User: The target is the beta subunit of benzene 1,2-dioxygenase from Pseudomonadota, and the binder is a 66-residue minibinder.

Target sequence: MTDPRDVVAHEAALLDEKRFDEWLALFAEDGHYWVPLLGAAQADPFSHNSLAYEDRLLLQLRVDRLKNPRAHSQHPASHSQHVLQPSRVEHEDADEVRLRTPFLYVEARGEDQVLLSGTARHRLVRTAEGWRIREKRIDLLNAARALPAIQLFI

Starting binder: MSNIYERYRALLIELGETNPDLTPEVEEAFRELEAAANALQKGNYEEYERILRRVRRKIRELFRRR

This is the structural model for those sequences.
Amino acid sequence: MTDPRDVVAHEAALLDEKRFDEWLALFAEDGHYWVPLLGAAQADPFSHNSLAYEDRLLLQLRVDRLKNPRAHSQHPASHSQHVLQPSRVEHEDADEVRLRTPFLYVEARGEDQVLLSGTARHRLVRTAEGWRIREKRIDLLNAARALPAIQLFI
Amino acid sequence: MSNIYERYRALLIELGETNPDLTPEVEEAFRELEAAANALQKGNYEEYERILRRVRRKIRELFRRR
Repeated sequence: MTDPRDVVAHEAALLDEKRFDEWLALFAEDGHYWVPLLGAAQADPFSHNSLAYEDRLLLQLRVDRLKNPRAHSQHPASHSQHVLQPSRVEHEDADEVRLRTPFLYVEARGEDQVLLSGTARHRLVRTAEGWRIREKRIDLLNAARALPAIQLFI
Repeated sequence: MSNIYERYRALLIELGETNPDLTPEVEEAFRELEAAANALQKGNYEEYERILRRVRRKIRELFRRR
């Protein structure tokens, strides 16, 4: 996968197909998944709480839980659908590209659906194995409001 | 609580409580985590990341051995 914008589209497909091990492999060793509580207004994950701020270890633990059918035996499985606008390059140099991708995200469980919208920002770093996610940041449109519980990954 | 420091702290507490024979290694990881927190408080993000990478490796190893 040589076009960094194709990585973003591929990531969304992996998540919607529940290919979580492949999804996690897209992250760099020091990669992070970040959903700031204040959305785009939040400058860093250290000065304010986040809805999610997880590195590879924490993401692996969450993936392990999602793959364990006994953890969800009393609840219907959740399903997701990402709908992305084309990614645009915000910055690029020899080692890194930063992409901006507007999105709609649906998570369904049983008869319920939750619709979220916002902007995904990916920092992708070039490695010998291809592009890897150094940071995936999700700026939710209605950040800082009460949000429904999300079981999967946006 | 999405703070990586607090999440790692919780993991180390769990490891120590459920695996008493790992207590010396868990205590060492706590000390390293405190050093990472100090680096972060001073804005030394390079050192924070370096220390955190070591702590992450130690926690992963401890989970494998439990």

What is the site like?

Expert: The target offers a helical patch of leucines, L57, L58 and L61, along with acidic E29, D30, E54 and D55 and aromatic F46 and Y53. The starting binder meets it with S2 near its N-terminus, I4, R7, Y8 and L11 on helix 1, L40 on helix 2, and Y45, R56 and I59 on helix 3. None of these binders has been made or tested, so all structures and binding effects are predictions. Each variant is compared with its parent, the best design up to that point.

User: What does I4V/L11V do?

Expert: It is predicted to bind more weakly, so the starting design remains the parent. There, binder I4 rests against target Y53 and D55, and binder L11 against target L61. With two valines, the binder has no reliable placement. The shorter side chains may fail to reach their partners, though neither mutation can be blamed individually.

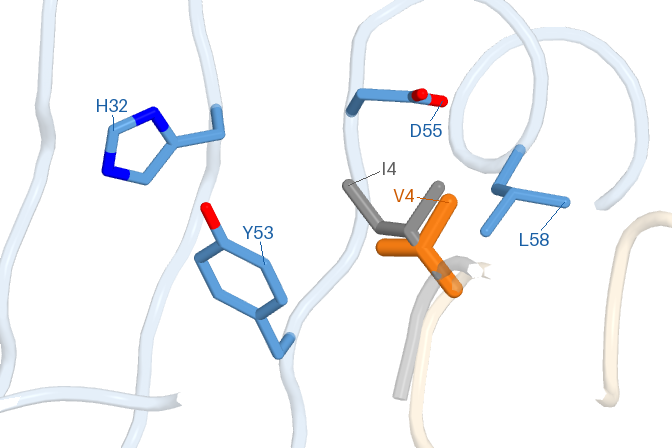
I4V beside target H32, Y53, D55 and L58, with the old side chain gray, the new one orange and target residues blue. Each close-up shows one of several predicted models, with close polar atoms joined by dashes; the text goes by what most predictions agree on, which may be fewer bonds.

User: What about Y5L?

Expert: This variant is predicted to bind far more tightly and becomes the parent. Neither tyrosine nor leucine at this helix 1 position keeps a steady contact with the target, so the contacts don't explain the gain. Leucine favors helices and might help organize the neighboring interface residues, but that is conjecture.

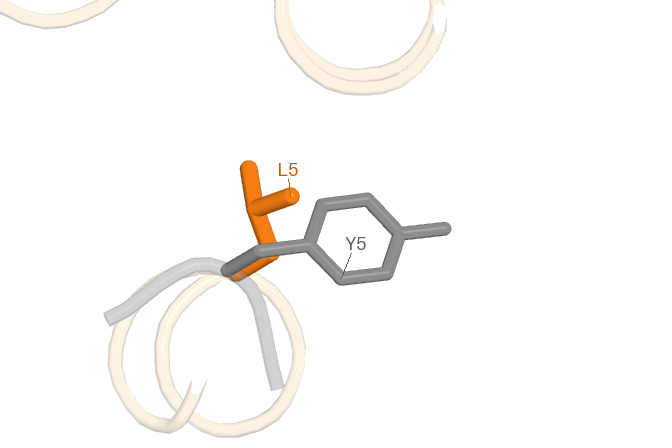
Y5L on the binder, with no target residue near enough to be drawn.

User: How does R53L/R56M fare?

Expert: It underperforms badly in silico and is dropped. On the parent's helix 3, R53 only grazes target D30, while R56 forms a salt bridge with target D55 and leans on L57. The variant cannot be placed with confidence. Removing two positive charges opposite an acidic surface is a plausible cause, but their separate effects are unresolved.

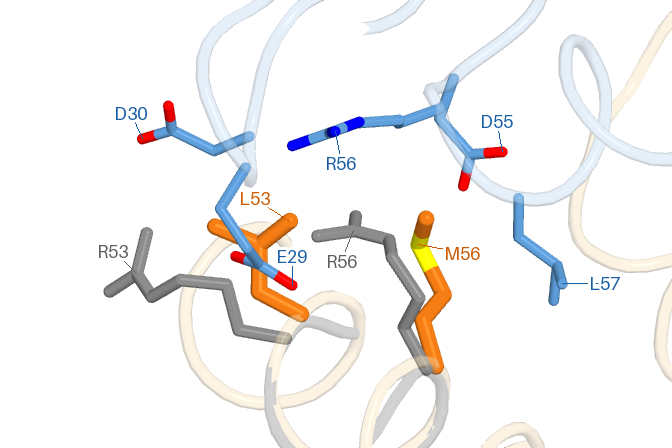
R53L/R56M overlaid on the parent's pose, near target E29, D30, D55, R56 and L57.

User: And R7Q?

Expert: The mutation is predicted to impair binding, so R7 stays. This helix 1 arginine lies against target E54 and L58 and forms a salt bridge with E54. Glutamine retains only the L58 contact, which suggests that the charge pair is worth more than a neutral polar side chain can supply.

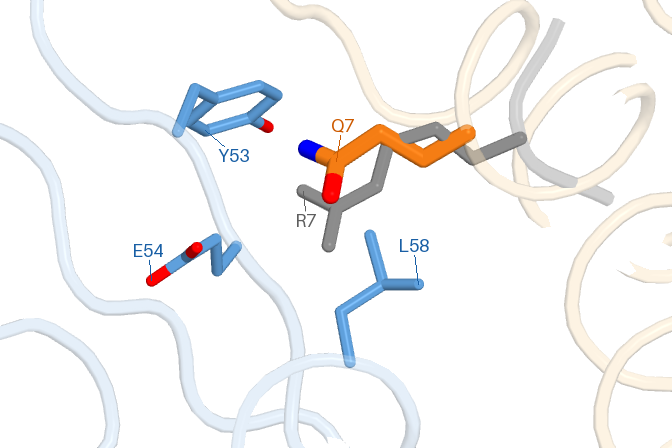
R7Q with target Y53, E54 and L58.

User: What happens with R56N?

Expert: Weaker binding is predicted, and the parent is unchanged. Asparagine at binder position 56 still touches target L57, but the salt bridge to D55 disappears. A short, polar side chain probably offers too little against the leucine to repay that loss.

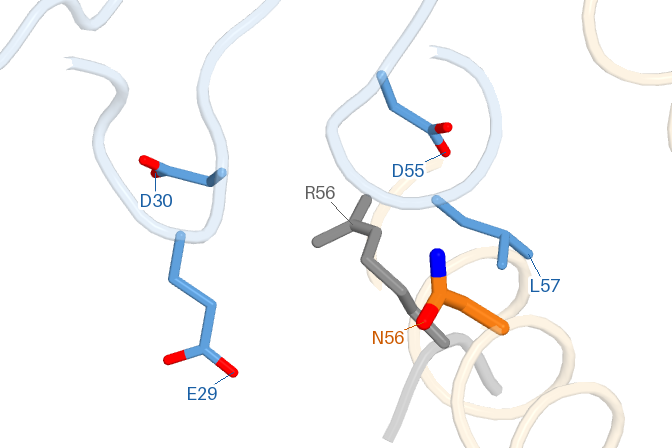
Binder R56N with target E29, D30, D55 and L57.

User: What is the effect of Y8L?

Expert: It is predicted to impair binding severely and is not kept. From helix 1, Y8 hydrogen-bonds to target D55 and nestles against D55, L57 and L58. With leucine, no dependable binding arrangement emerges. Leucine is hydrophobic but has neither the broad ring nor the hydroxyl, so hydrophobicity alone seems insufficient where an acid adjoins the leucine patch.

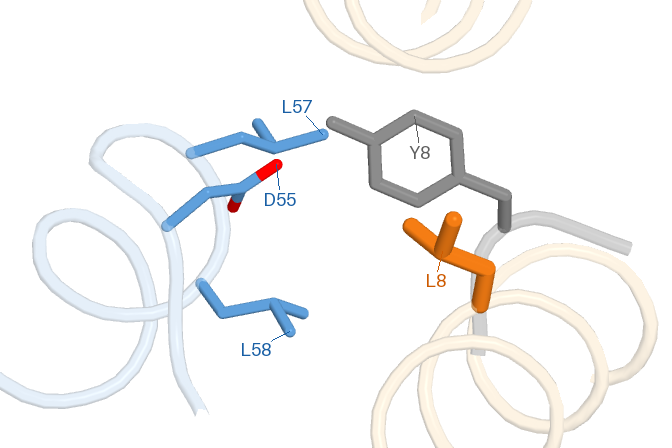
Y8L with target D55, L57 and L58.

User: How about L11I/Q41A?

Expert: The pair outperforms the parent in silico, and both mutations carry forward. Binder I11 contacts target L61 just as leucine does, while position 41 on helix 2 has no consistent target contact before or after. Isoleucine's branching might fit L61 better, or alanine might steady its helix. The contacts don't settle which mutation matters.

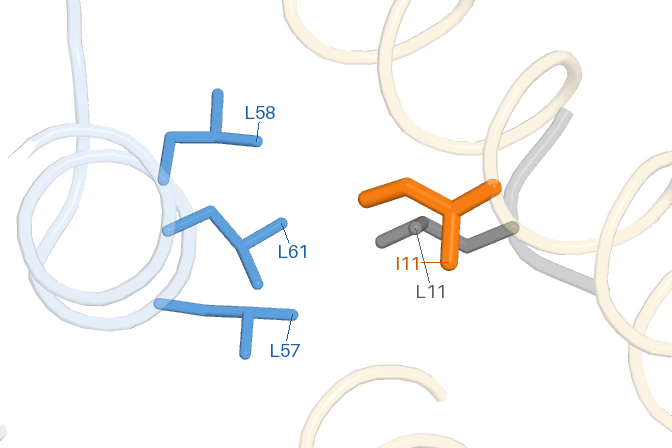
L11I with target L57, L58 and L61.

User: What does S2N/I11N do?

Expert: This variant is predicted to bind more weakly and is set aside. Binder S2 has no steady partner in this parent, and N2 merely brushes target F46. Binder N11 keeps the contact with target L61 and adds a hydrogen bond to R65. The binder also shifts: its R7 stops packing against target E54, and its R60 trades a salt bridge with target E29 for contact with L57. The new hydrogen bond apparently fails to offset the other changes, though either mutation could be responsible.

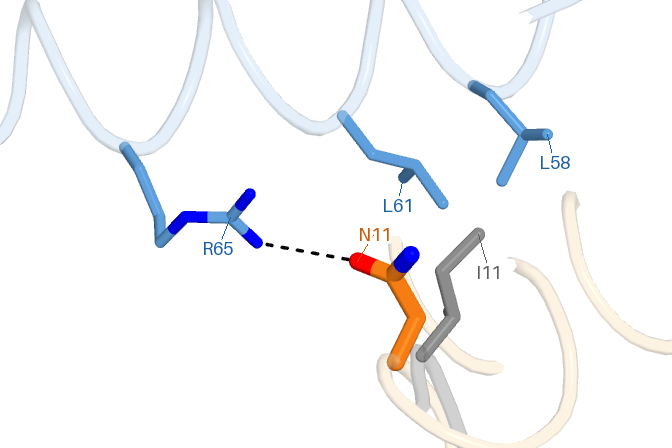
I11N near target L58, L61 and R65, with the parent overlaid on the variant's pose.

User: And L52R?

Expert: It underperforms in silico, so the parent stands. On helix 3, L52 has no lasting target contact, whereas arginine forms a salt bridge with target D55. Binder F63 also gains contact with target L57, but binder R7 loses its packing against target E54. That loss may contribute, although the contacts give no clear explanation. An added salt bridge does not guarantee a better design.

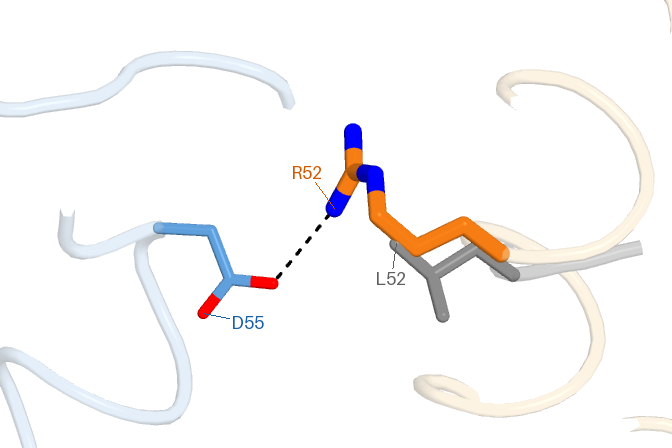
L52R with target D55.

User: How does Y8K/Y45F compare?

Expert: It is predicted to bind much more weakly, and neither mutation is retained. In the parent, Y8 engages target D55, L57 and L58, and Y45 on helix 3 sits against target F46. The variant's position on the target is uncertain. Lysine could in principle pair with D55, but it lacks tyrosine's flat surface. Given the Y8L result, losing Y8 is the likelier cause, though Y45F is not assessed alone.

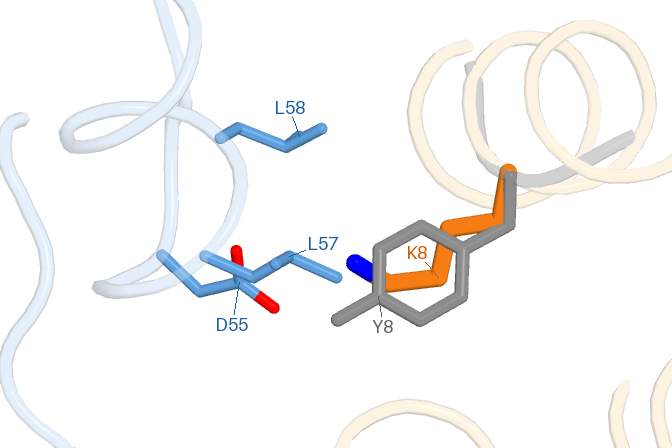
Y8K overlaid on the parent's pose, near target D55, L57 and L58.

User: What about M1S/L52R?

Expert: Together they are predicted to improve binding, making this the new parent. Binder M1 lightly touches target N49 and S50, while S1 has no steady contact. Binder R52 again pairs with target D55, and binder R56 gains both a salt bridge to target E29 and a hydrogen bond to its backbone. Since L52R alone underperforms on the same parent, M1S makes the difference in this setting. Its contacts don't show why, and its effect without L52R is unknown.

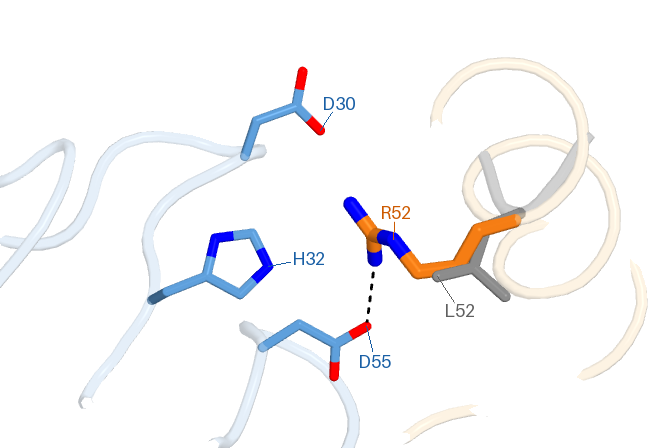
L52R with target D30, H32 and D55.

User: What happens with R60H?

Expert: The prediction is weaker binding, so R60 stays. This helix 3 arginine forms a salt bridge with target E29, while histidine only skims target L57. Shorter and mostly uncharged at neutral pH, histidine is probably a poor partner for that glutamate.

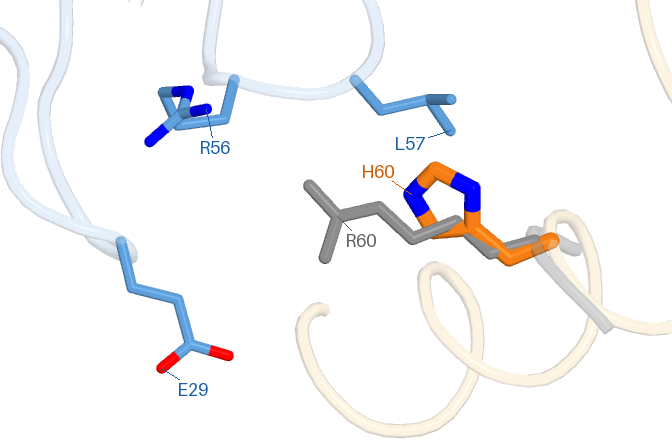
R60H with target E29, R56 and L57.

User: And I59L?

Expert: It is predicted to impair binding and is discarded. Both side chains reach from helix 3 to target L57, so the contacts alone don't account for the difference. As the two are isomers, the preference may come down to shape.

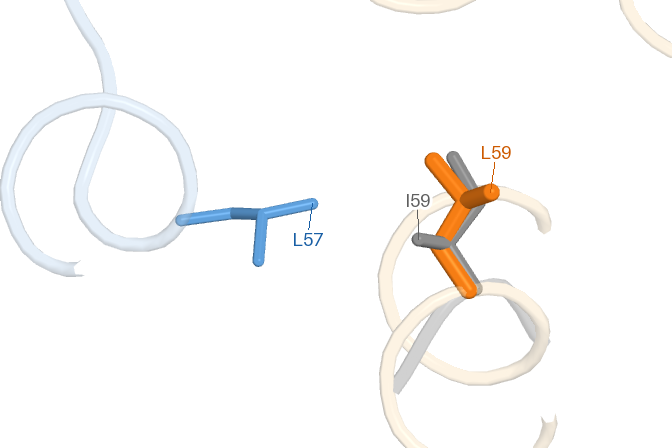
I59L with target L57.

User: What does S2P do?

Expert: It underperforms by a wide margin in silico, and serine is retained. In the current parent, S2 in the N-terminal loop lies against target S50 and hydrogen-bonds to its backbone. Proline holds no steady contact. It has neither a hydroxyl nor a backbone NH, and its ring restricts the chain, any of which could keep the loop from settling onto the target.

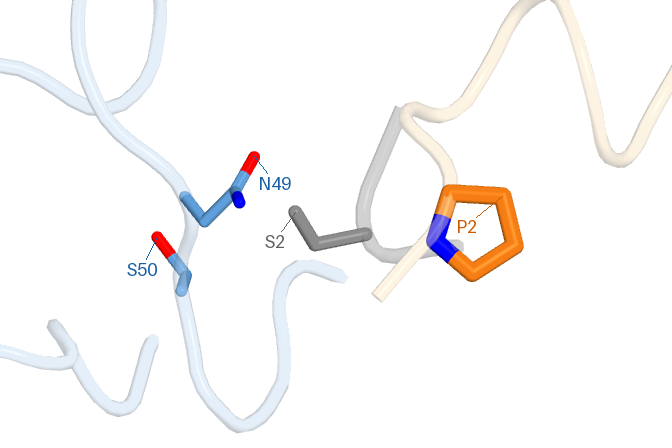
S2P with target N49 and S50.

User: How does R7Q/R60Q fare?

Expert: Much weaker binding is predicted, so the parent keeps both arginines. Binder Q7 still meets target L58 but loses the E54 salt bridge. Binder Q60 loses the bridge to target E29, leaving only glancing contact with E29 and L57. Binder F63 gains contact with target L57, which seemingly cannot make up for neutralizing charges on both helices.

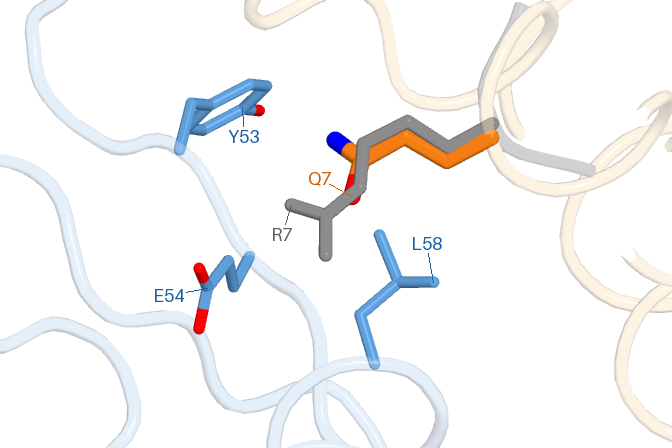
R7Q, from R7Q/R60Q, with target Y53, E54 and L58.

User: What about R56M?

Expert: It is predicted to bind more tightly and becomes the parent. Binder R56 has salt bridges to target E29 and D30, a hydrogen bond to the E29 backbone and contact with L57. Methionine keeps only the last. Elsewhere, binder R57 picks up a bridge to target E29, binder R52 settles against target D55, and binder E49 comes near the similarly charged target D30.

A flexible, nonpolar side chain plausibly suits L57 once other arginines serve the acids. That would fit the earlier losses, since R56N and R53L/R56M both lack R52, the former is short and polar, and the latter also removes R53.

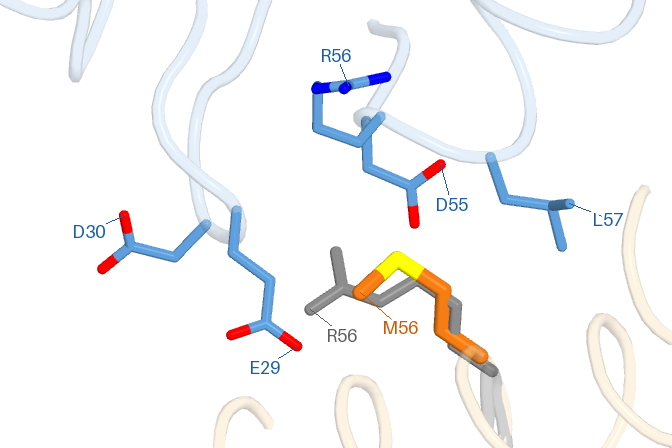
Binder R56M with target E29, D30, D55, R56 and L57.

User: And R7Q/R64A?

Expert: The pair is predicted to impair binding greatly and is not adopted. Binder Q7 keeps target L58 but loses E54, while shedding the arginine's proximity to positively charged target R65. Position 64 on helix 3 has no steady target contact either way. Binder F63 gains target L57, but binder R52 and R53 lose their packing on target D55 and D30, respectively, and binder E49 is no longer close to D30. The lost E54 bridge probably contributes, as with R7Q alone, though R64A may act indirectly.

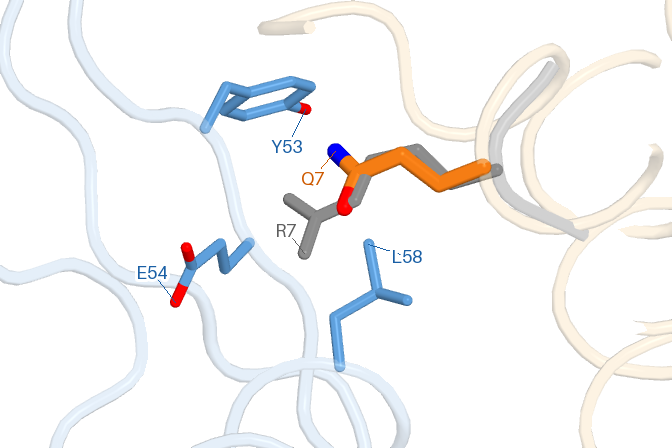
R7Q, from R7Q/R64A, with target Y53, E54 and L58.

User: Which design is best overall?

Expert: The one carrying M1S/Y5L/L11I/Q41A/L52R/R56M. It is predicted to bind far more tightly than the starting binder, and its interface is modelled with confidence.

Final binder: SSNILERYRAILIELGETNPDLTPEVEEAFRELEAAANALAKGNYEEYERIRRRVMRKIRELFRRR

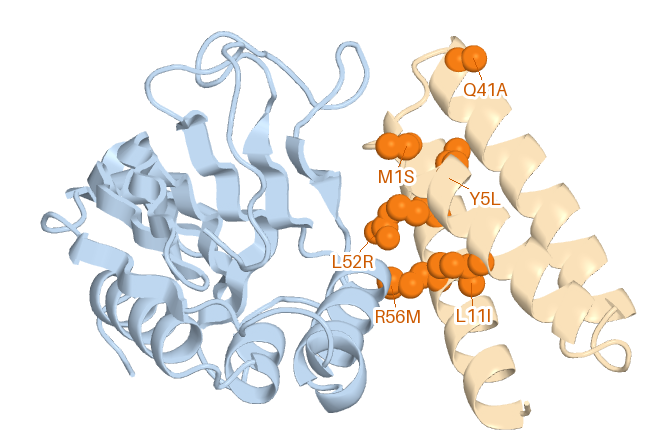
The whole final complex, with the target pale blue, the binder pale orange and side chains that differ from the start as orange spheres.

User: What does this target want from a binder?

Expert: The predictions favor nonpolar cover for the target's leucines L57, L58 and L61, supplied by binder I4, I11, M56, I59 and F63, with a tyrosine at position 8 that also hydrogen-bonds to target D55. Binder L40, Y45 and Y48 meet target F46, and serine at position 2 holds the backbone of target S50.

They also favor arginines facing the acids: binder R7 for target E54, R52 for D55 (a gain only alongside M1S), and R53 and R57 for E29. Binder R60 is preferred to histidine while it pairs with E29, although in the final model it sits near the like charge of target R56.

The predictions argue against replacing binder Y8 with leucine or lysine, neutralizing R7, putting proline at position 2 or swapping I59 for leucine, and against the pairs I4V/L11V and S2N/I11N. Methionine is favored at position 56, apparently only when neighboring arginines keep the target's acids engaged.